Interviewer: Picture a protein surface where a greasy patch of strand sits among acidic side chains, with arginines on a neighbouring helix. A binder has to cover the grease, answer the acids and live beside the arginines, all at once. The surface belongs to prefoldin subunit alpha from Methanosarcinales, part of a chaperone that holds unfolded proteins. The binder is a 71-residue minibinder.

The target sequence is: MNPEELTQEKVDGILYQYQMYQQEVESISQRLNITEMSLGEIERAIEVTDRMNNVEKGDEILIPIGAESFIHGVLAKPDTVIIGVGGGVCIAKTTEEAKEELIKRKQEVVGVIEQLKTNLSQTTAELKKTKQVLTQIQQQVQQQKQQQT

The starting binder is: SARKLLSMVLLAAAFPGRTAIAALRYLLAESDRMIREVQRGESEDPEDSEEMLREIKAMIEEQLREALAAQ

The predicted pose of the binder on its target:
């Protein structure tokens, strides 16, 4: 293997590393977005369980049907929440039990968000370092080319 | 009635983003209509008072302000 092949092999390796970090940053960002949306859903569900203390059976509610549109509904069971437990399965719990479960899930999701943010910061820093190395190589090649003429 | 308006407001404030804003704007307009009916002696529910409806209206306005700020 001659010296030019070794130099090109090093450059190819750095380009591969750059592309890998780019893909990883994008992946972590997508996961972070999805997880933050899930946190918002959990927080709204908790708020609903709190507000259930102020409503009674027979109270009128608005039911969203999409497209900023609603139908009127009547609350049937203010002390019961149907909560998903995974695998597309739901069970009924008291409003208080459901709130406790939702708070627990919130804490777990917050922990996942914090880890994803740490991973994103670390990977972004590695991407920046790799880009700086590539920029320095391009500048050195450009300077050598100008000196030859 | 004022009670029915209140129950709709309490749960609508927890709707996501634009859905909450749409619901709260509708309920705000309903509160204004109900206040005008009470002022004219035309209320559908004789137990509705202007004071109660204005308290609910203030709650709607606060919830709407919060929902718009979160956009």
């Amino acid at each position: 293997m001659n010296p030019e092949e070794l130099t090109q092999e090093k450059v190819d390796g750095i380009l591969y590393q750059y592309q890998m970090y780019q893909q990883e940053v994008e992946s972590i960002s997508q996961r972070l977005n999805i997880t933050e949306m899930s946190l918002g859903e959990i927080e709204r569900a908790i708020e609903v369980t709190d507000r259930m203390n102020n409503v009674e059976k027979g109270d009128e509610i608005l039911i969203p049907i999409g497209a900023e549109s609603f139908i009127h509904g009547v609350l049937a069971k203010p002390d019961t929440v149907i909560i998903g437990v995974g695998g597309g399965v739901c069970i009924a719990k008291t409003t208080e039990e459901a709130k406790e479960e939702l708070i627990k899930r919130k804490q777990e999701v917050v922990g996942v968000i914090e880890q994803l943010k740490t991973n994103l910061s670390q990977t972004t820093a590695e991407l920046k370092k790799t880009k700086q190395v590539l920029t320095q190589i391009q500048q050195q090649v450009q300077q050598q080319k100008q000196q030859q003429t | 009635s004022a009670r029915k308006l209140l129950s709709m407001v309490l749960l609508a404030a927890a709707f996501p983003g634009r859905t909450a804003i749409a619901a709260l704007r509708y309920l705000l307009a309903e509160s204004d209509r109900m206040i005008r009916e009470v002022q004219r002696g035309e209320s559908e529910d004789p137990e509705d008072s202007e004071e109660m409806l204005r308290e609910i209206k203030a709650m709607i306005e606060e919830q709407l302000r919060e929902a718009l700020a979160a956009q």

How does the one meet the other?

Designer: Through helix 1, helix 2 and the loop between them. On the target, L62, P64 and F70 form the greasy patch, with I61 nearby. E56, D59, E60 and E68 bring negative charge, while R44, E47 and R51 line the helical side. The structures and the verdicts here are all computed; no laboratory measurement of binding supports them.

Interviewer: The first trial is A14V/L27W. On the binder, A14 in helix 1 rests against the target's E47, and L27 in helix 2 covers L62. Is more bulk useful?

Designer: The pair is predicted to be very harmful, so the starting design remains the reference. The model finds no trustworthy placement for either new side chain. Perhaps there is too little room for the added size, but the trial can't say at which position.

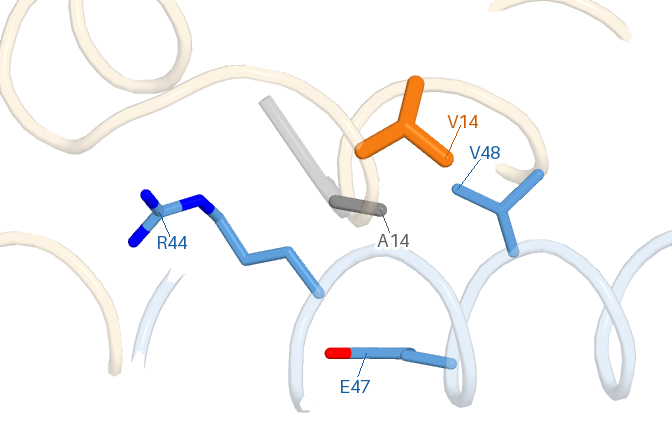
A14V laid onto the earlier design's pose, with the old side chain in gray, the new one in orange and target residues R44, E47 and V48 in blue. These views use one predicted model apiece and draw its polar contacts as dashes; the description keeps to bonds found in a majority of the models.

Interviewer: Next is S7A/P16S/M52L. S7 in helix 1 touches D59, and its side chain hydrogen-bonds to the backbone of E60. P16 in the loop lies on R44. M52 in helix 3 has no steady contact with the target.

Designer: This triple outperforms the reference in silico and is carried forward. A7 still touches D59 and S16 still covers R44, though the S7 hydrogen bond goes, as does one between the backbones of M8 and E60. L10, L11 and A13 gain contacts with R51, M52 and E47 of the target. Those gains may matter, but no single mutation can take the credit.

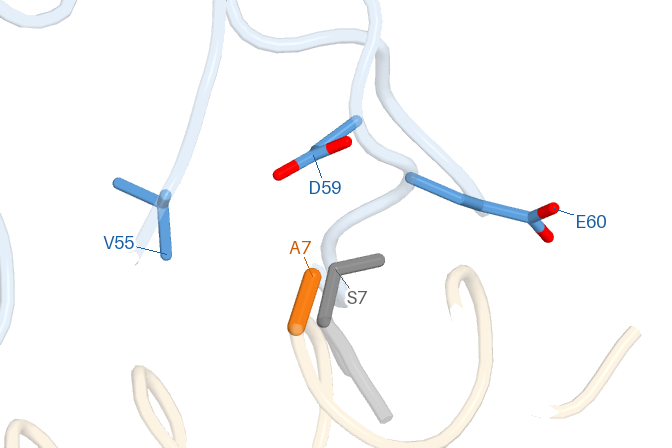
S7A beside target residues V55, D59 and E60.

Interviewer: On that new reference, K4H/L10A/Y26F. K4 touches E60. L10 packs against R51 and N54, and its backbone hydrogen-bonds to R51. Y26, in helix 2, only grazes L62 and H72.

Designer: The trial is inferior by the score, and the reference stands. H4 looks busy: it reaches D59 and E60, and its side chain hydrogen-bonds to E60's backbone. F26 now meets L62. A10, however, keeps only its contact with R51. The shorter side chain at 10 is a plausible cost, though the three changes aren't separated.

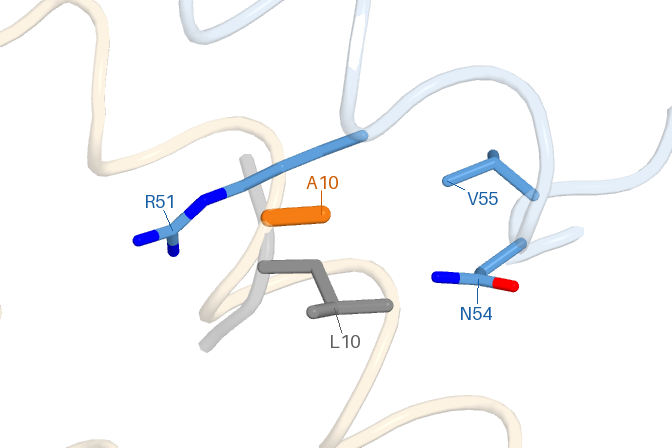
L10A beside target residues R51, N54 and V55.

Interviewer: S49T/L68E falls away from the interface. S49 is in a loop, L68 in helix 3, and neither has a steady target contact.

Designer: It is predicted to be helpful, and both mutations join the reference. T49 and E68 don't touch the target either, so the contacts leave the gain unexplained.

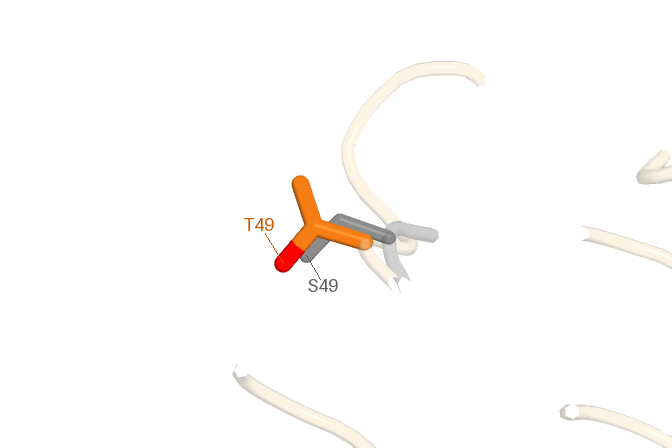
S49T, with no target residue close enough to be drawn.

Interviewer: Now F15K, alone. F15 sits in the loop against L62, P64 and F70. With so many acids around, would a lysine do?

Designer: It underperforms badly in silico, and F15 stays. The model can't place K15 with any confidence. The likely reason is that a charged amine is a poor partner for three nonpolar residues.

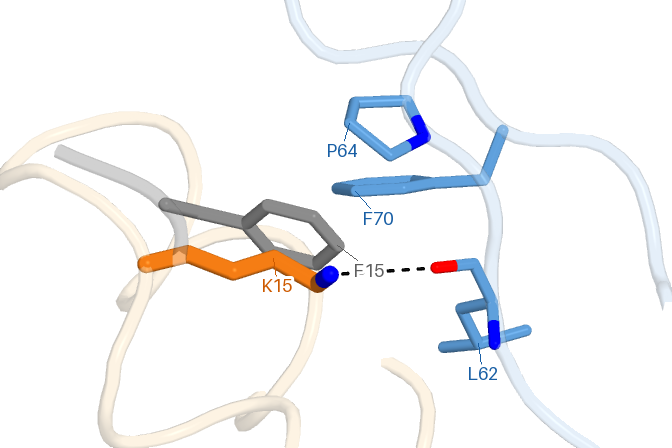
F15K beside target residues L62, P64 and F70.

Interviewer: S16G, also alone. S16 is the loop residue lying on R44.

Designer: By the score it is far inferior, so S16 is kept. G16 hardly reaches R44, and both L10 and A13 lose their packing on R51, while L11 picks up I61. Glycine has no side chain to cover the arginine, which probably contributes.

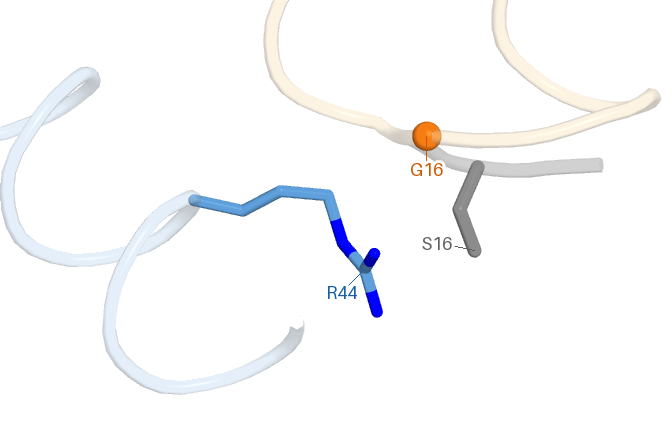
S16G beside target residue R44.

Interviewer: A14D puts an acid in helix 1. In the current reference, A14 just brushes R44 and V48.

Designer: The mutation is predicted to be strongly harmful, and alanine remains. D14 gets no reliable position in the model. R44 might have welcomed the charge, but a charged group probably suits this spot less well than a small nonpolar one.

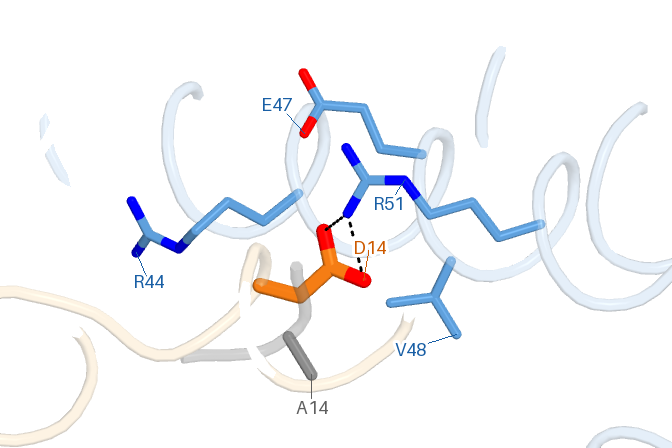
A14D beside target residues R44, E47, V48 and R51.

Interviewer: A13D/T19N adds polarity at two places. A13 in helix 1 packs on E47 and R51; T19 in helix 2 packs on F70.

Designer: That pair falls far short of the reference in silico and is dropped. Neither D13 nor N19 has a dependable pose. Repulsion between D13 and E47 is one possible cause, but T19N may share the blame.

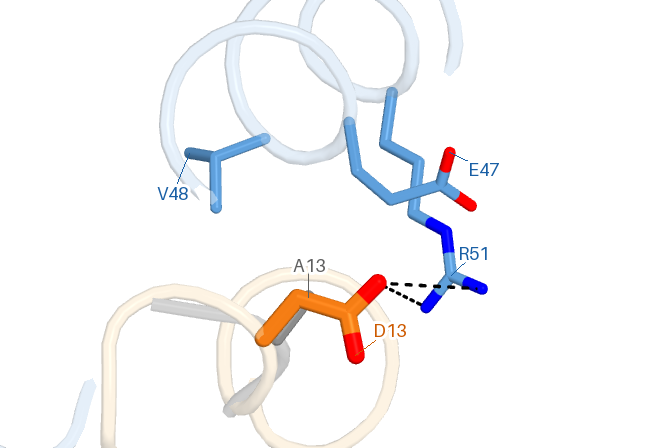
A13D beside target residues E47, V48 and R51.

Interviewer: A13I/Q63S tries grease at 13 instead. Meanwhile Q63, in helix 3, gives up a hydrogen bond to R51.

Designer: The trial is inferior by the score, though not drastically, and the reference is unchanged. I13 keeps E47 and R51 and adds V48, whereas S63 has no steady target contact. The lost hydrogen bond may outweigh the extra packing, but the two effects can't be pulled apart.

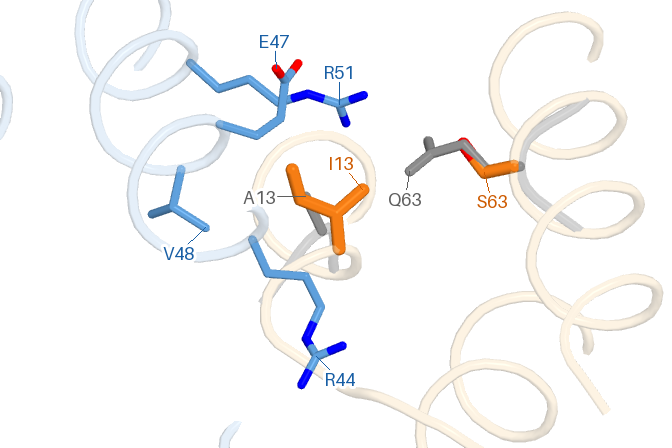
A13I and Q63S beside target residues R44, E47, V48 and R51.

Interviewer: L10Q/L27M: L10 has its backbone hydrogen bond to R51 and its packing on R51 and N54, and L27 covers L62.

Designer: It is predicted to be severely harmful, so both leucines stay. Yet the contacts survive: Q10 keeps them all and adds V55, and M27 still covers L62. The contact list doesn't explain the drop.

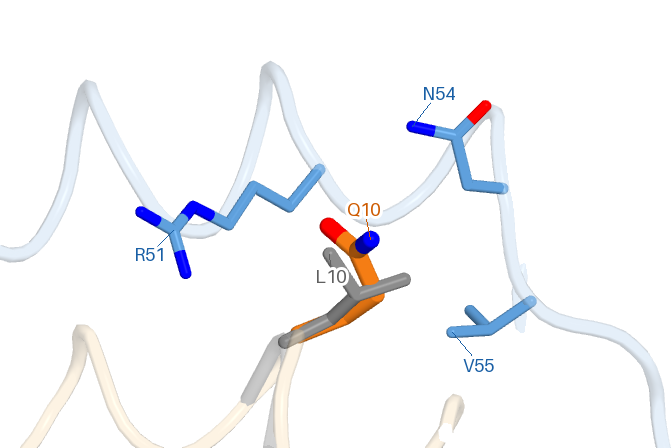
L10Q beside target residues R51, N54 and V55.

Interviewer: R3G/A22F/Y26M. R3 in helix 1 packs on E56 and forms a salt bridge with D59. A22 in helix 2 touches E68 and F70, and Y26 grazes H72.

Designer: The triple underperforms by a wide margin in silico and isn't kept. G3 touches nothing steadily, F22 holds E68 but not F70, and R18 loses E68. M26 does gain L62. Losing the positive charge opposite two acids is a likely part of the damage.

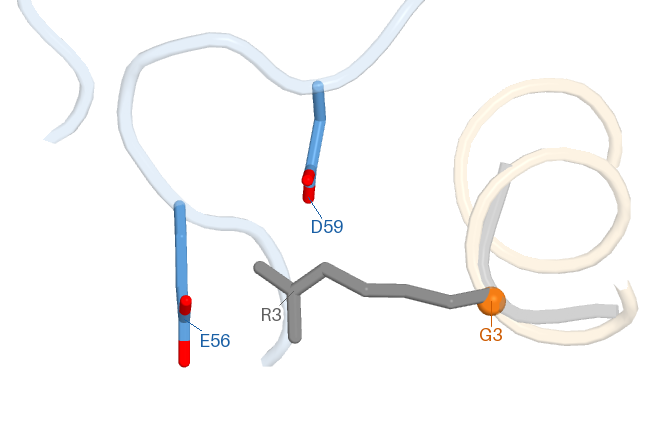
R3G beside target residues E56 and D59.

Interviewer: Back to the loop with F15H, by itself: still a ring, against the same L62, P64 and F70.

Designer: Still far inferior by the score; phenylalanine holds its place. H15 touches P64 and F70 but no longer L62. Its smaller, more polar ring probably covers the greasy patch less well.

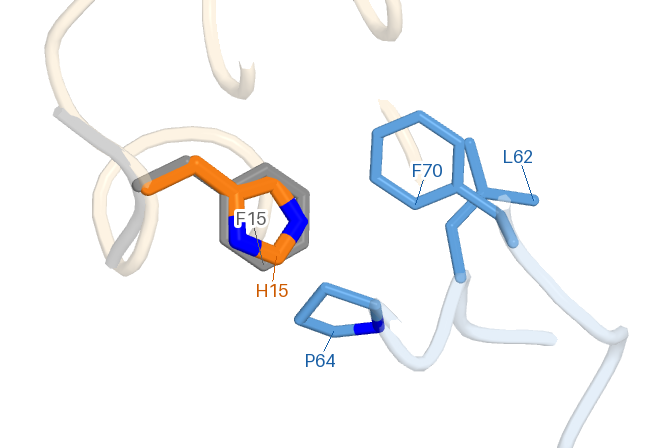
F15H beside target residues L62, P64 and F70.

Interviewer: V9I/L10Y/S16M makes three side chains larger. V9 skims R51, L10 holds R51 and N54, and S16 covers R44.

Designer: The set is predicted to be very harmful, and the reference carries on without it. On paper it gains contacts: a backbone hydrogen bond from I9 to R51, Y10 on V55, L11 on I61. M16 keeps R44. Nothing in those contacts accounts for the fall.

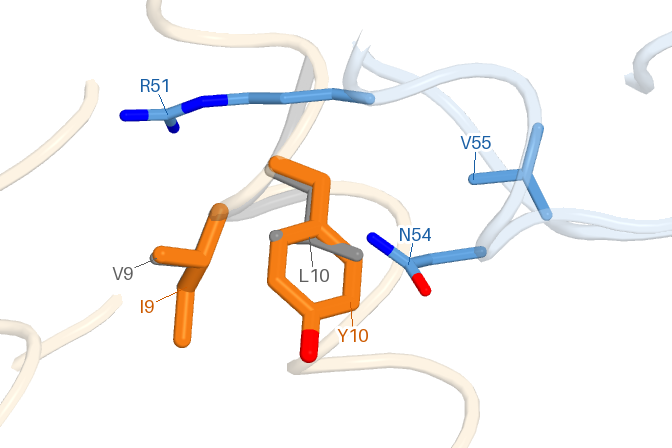
L10Y and V9I beside target residues R51, N54 and V55.

Interviewer: L24N, alone, swaps grease for an amide in helix 2. L24 has no steady target contact.

Designer: It outperforms the reference in silico and is carried forward. N24 doesn't touch the target either. L10 gains V55 while K4 loses E60, a mixed exchange that doesn't explain the improvement.

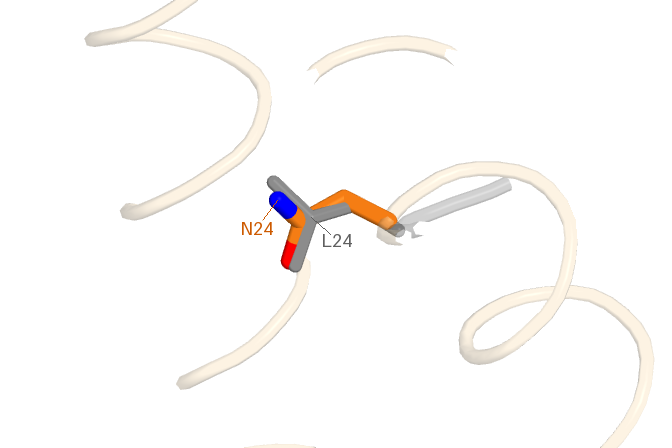
L24N, with no target residue close enough to be drawn.

Interviewer: With N24 in place, A13P/F15M/S16G. A13 now packs on R51 only, F15 covers L62, P64 and F70, and S16 covers R44.

Designer: By the score this is far inferior, and none of it is kept. P13 touches E47 and R51, M15 loses P64, and G16 barely meets R44. R3 swaps its salt bridge with E56 for a side-chain hydrogen bond to N54's backbone, and Y26 gains L62. Proline tends to disrupt helices, a possible factor among three.

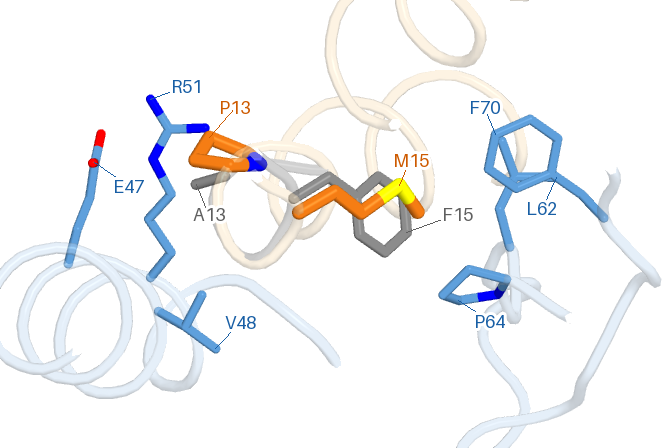
F15M and A13P beside target residues E47, V48, R51, L62, P64 and F70.

Interviewer: L27T is a single change at the helix 2 leucine that covers L62.

Designer: The prediction is strongly harmful, so L27 remains. T27 has no convincing placement. Threonine is shorter and more polar, which likely makes it a weaker partner for L62.

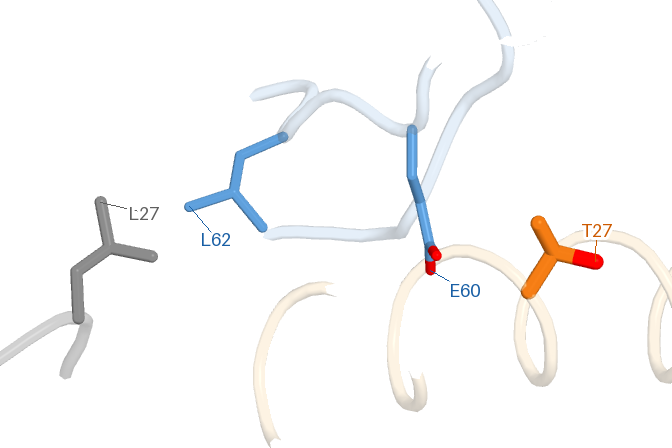
L27T laid onto the earlier design's pose, beside target residues E60 and L62.

Interviewer: M8E/A13W/A23F. M8 in helix 1 covers E60, I61 and L62; A13 packs on R51; A23 in helix 2 packs on F70.

Designer: It trails the reference heavily in silico and is discarded. None of the three new side chains is placed with confidence. E8 would bring negative charge towards E60, a likely problem, though the two bulky aromatics could be equally to blame.

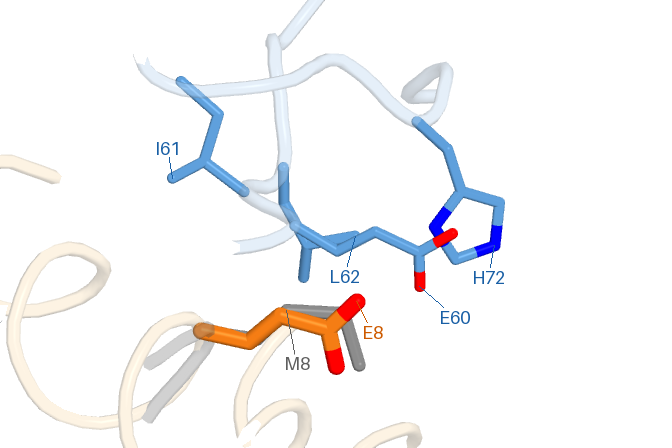
M8E beside target residues E60, I61, L62 and H72.

Interviewer: A13V/S16G returns to two familiar positions, with A13 on R51 and S16 on R44.

Designer: This one is predicted to be harmless, level with the reference, which stays as it is. V13 reaches E47, V48 and R51, while G16 barely meets R44. The valine's extra packing may offset the glycine, but the background has also changed since S16G was tried alone.

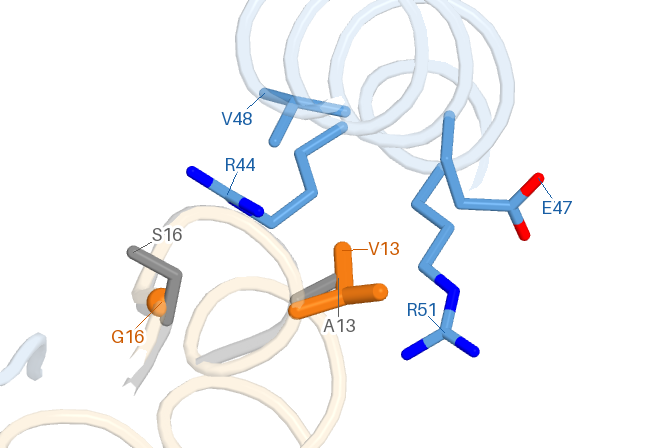
A13V and S16G beside target residues R44, E47, V48 and R51.

Interviewer: And R3Q/L11V/R18I? R3 packs on E56 and has salt bridges with E56 and D59, L11 packs on M52, V55 and I61, and R18 in helix 2 packs on E68.

Designer: The trial is far inferior by the score, and the reference is unchanged. No new side chain gets a confident position. Removing two positive charges that face acids is a likely cause, with L11V not excluded.

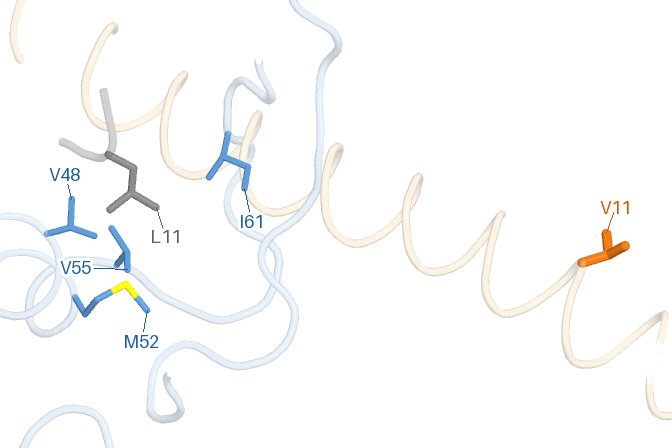
L11V laid onto the earlier design's pose, beside target residues V48, M52, V55 and I61.

Interviewer: So which design stands at the end?

Designer: The one carrying S7A/P16S/M52L, S49T/L68E and L24N. It is predicted to be far superior to the start.

The final binder is: SARKLLAMVLLAAAFSGRTAIAANRYLLAESDRMIREVQRGESEDPEDTEELLREIKAMIEEQLREAEAAQ

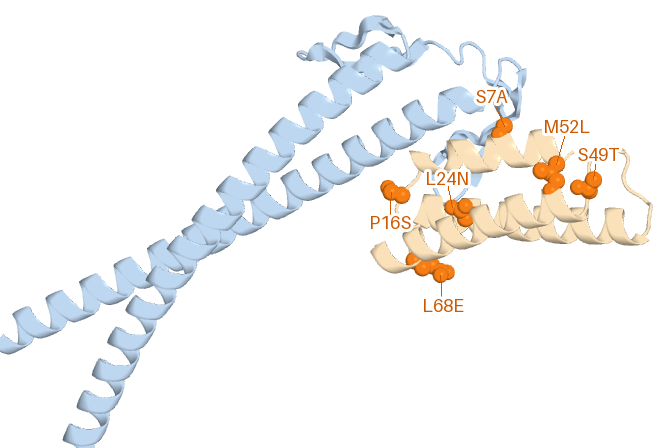
The whole final complex, with the target in pale blue, the binder in pale orange and the side chains that differ from the start as orange spheres.

Interviewer: What does this target want from a binder?

Designer: The predictions favor grease on the strand patch. F15 is the clearest case: lysine and histidine each fail alone, and methionine fails in company. L27 should stay leucine, since threonine fails alone. M8, L10 and L11 also look best as they are, but their replacements were only tried in combinations.

Near the target's helix, small side chains are favored. A14 rejects aspartate outright. At 13, valine is tolerated alongside S16G, while larger, charged or proline replacements appear only in losing combinations. A22 and A23 also seem to suit being small, with the same doubt. S16 serves well over R44, and glycine's cost there depends on context.

Facing the acids, the predictions favor keeping R3 by E56 and D59 and R18 by E68, though neither was tested alone. Avoid placing negative charge near E47 or E60, and avoid polar replacements over L62, P64 and F70. Finally, look beyond the interface: L24N helps without touching the target, and the contacts don't say why.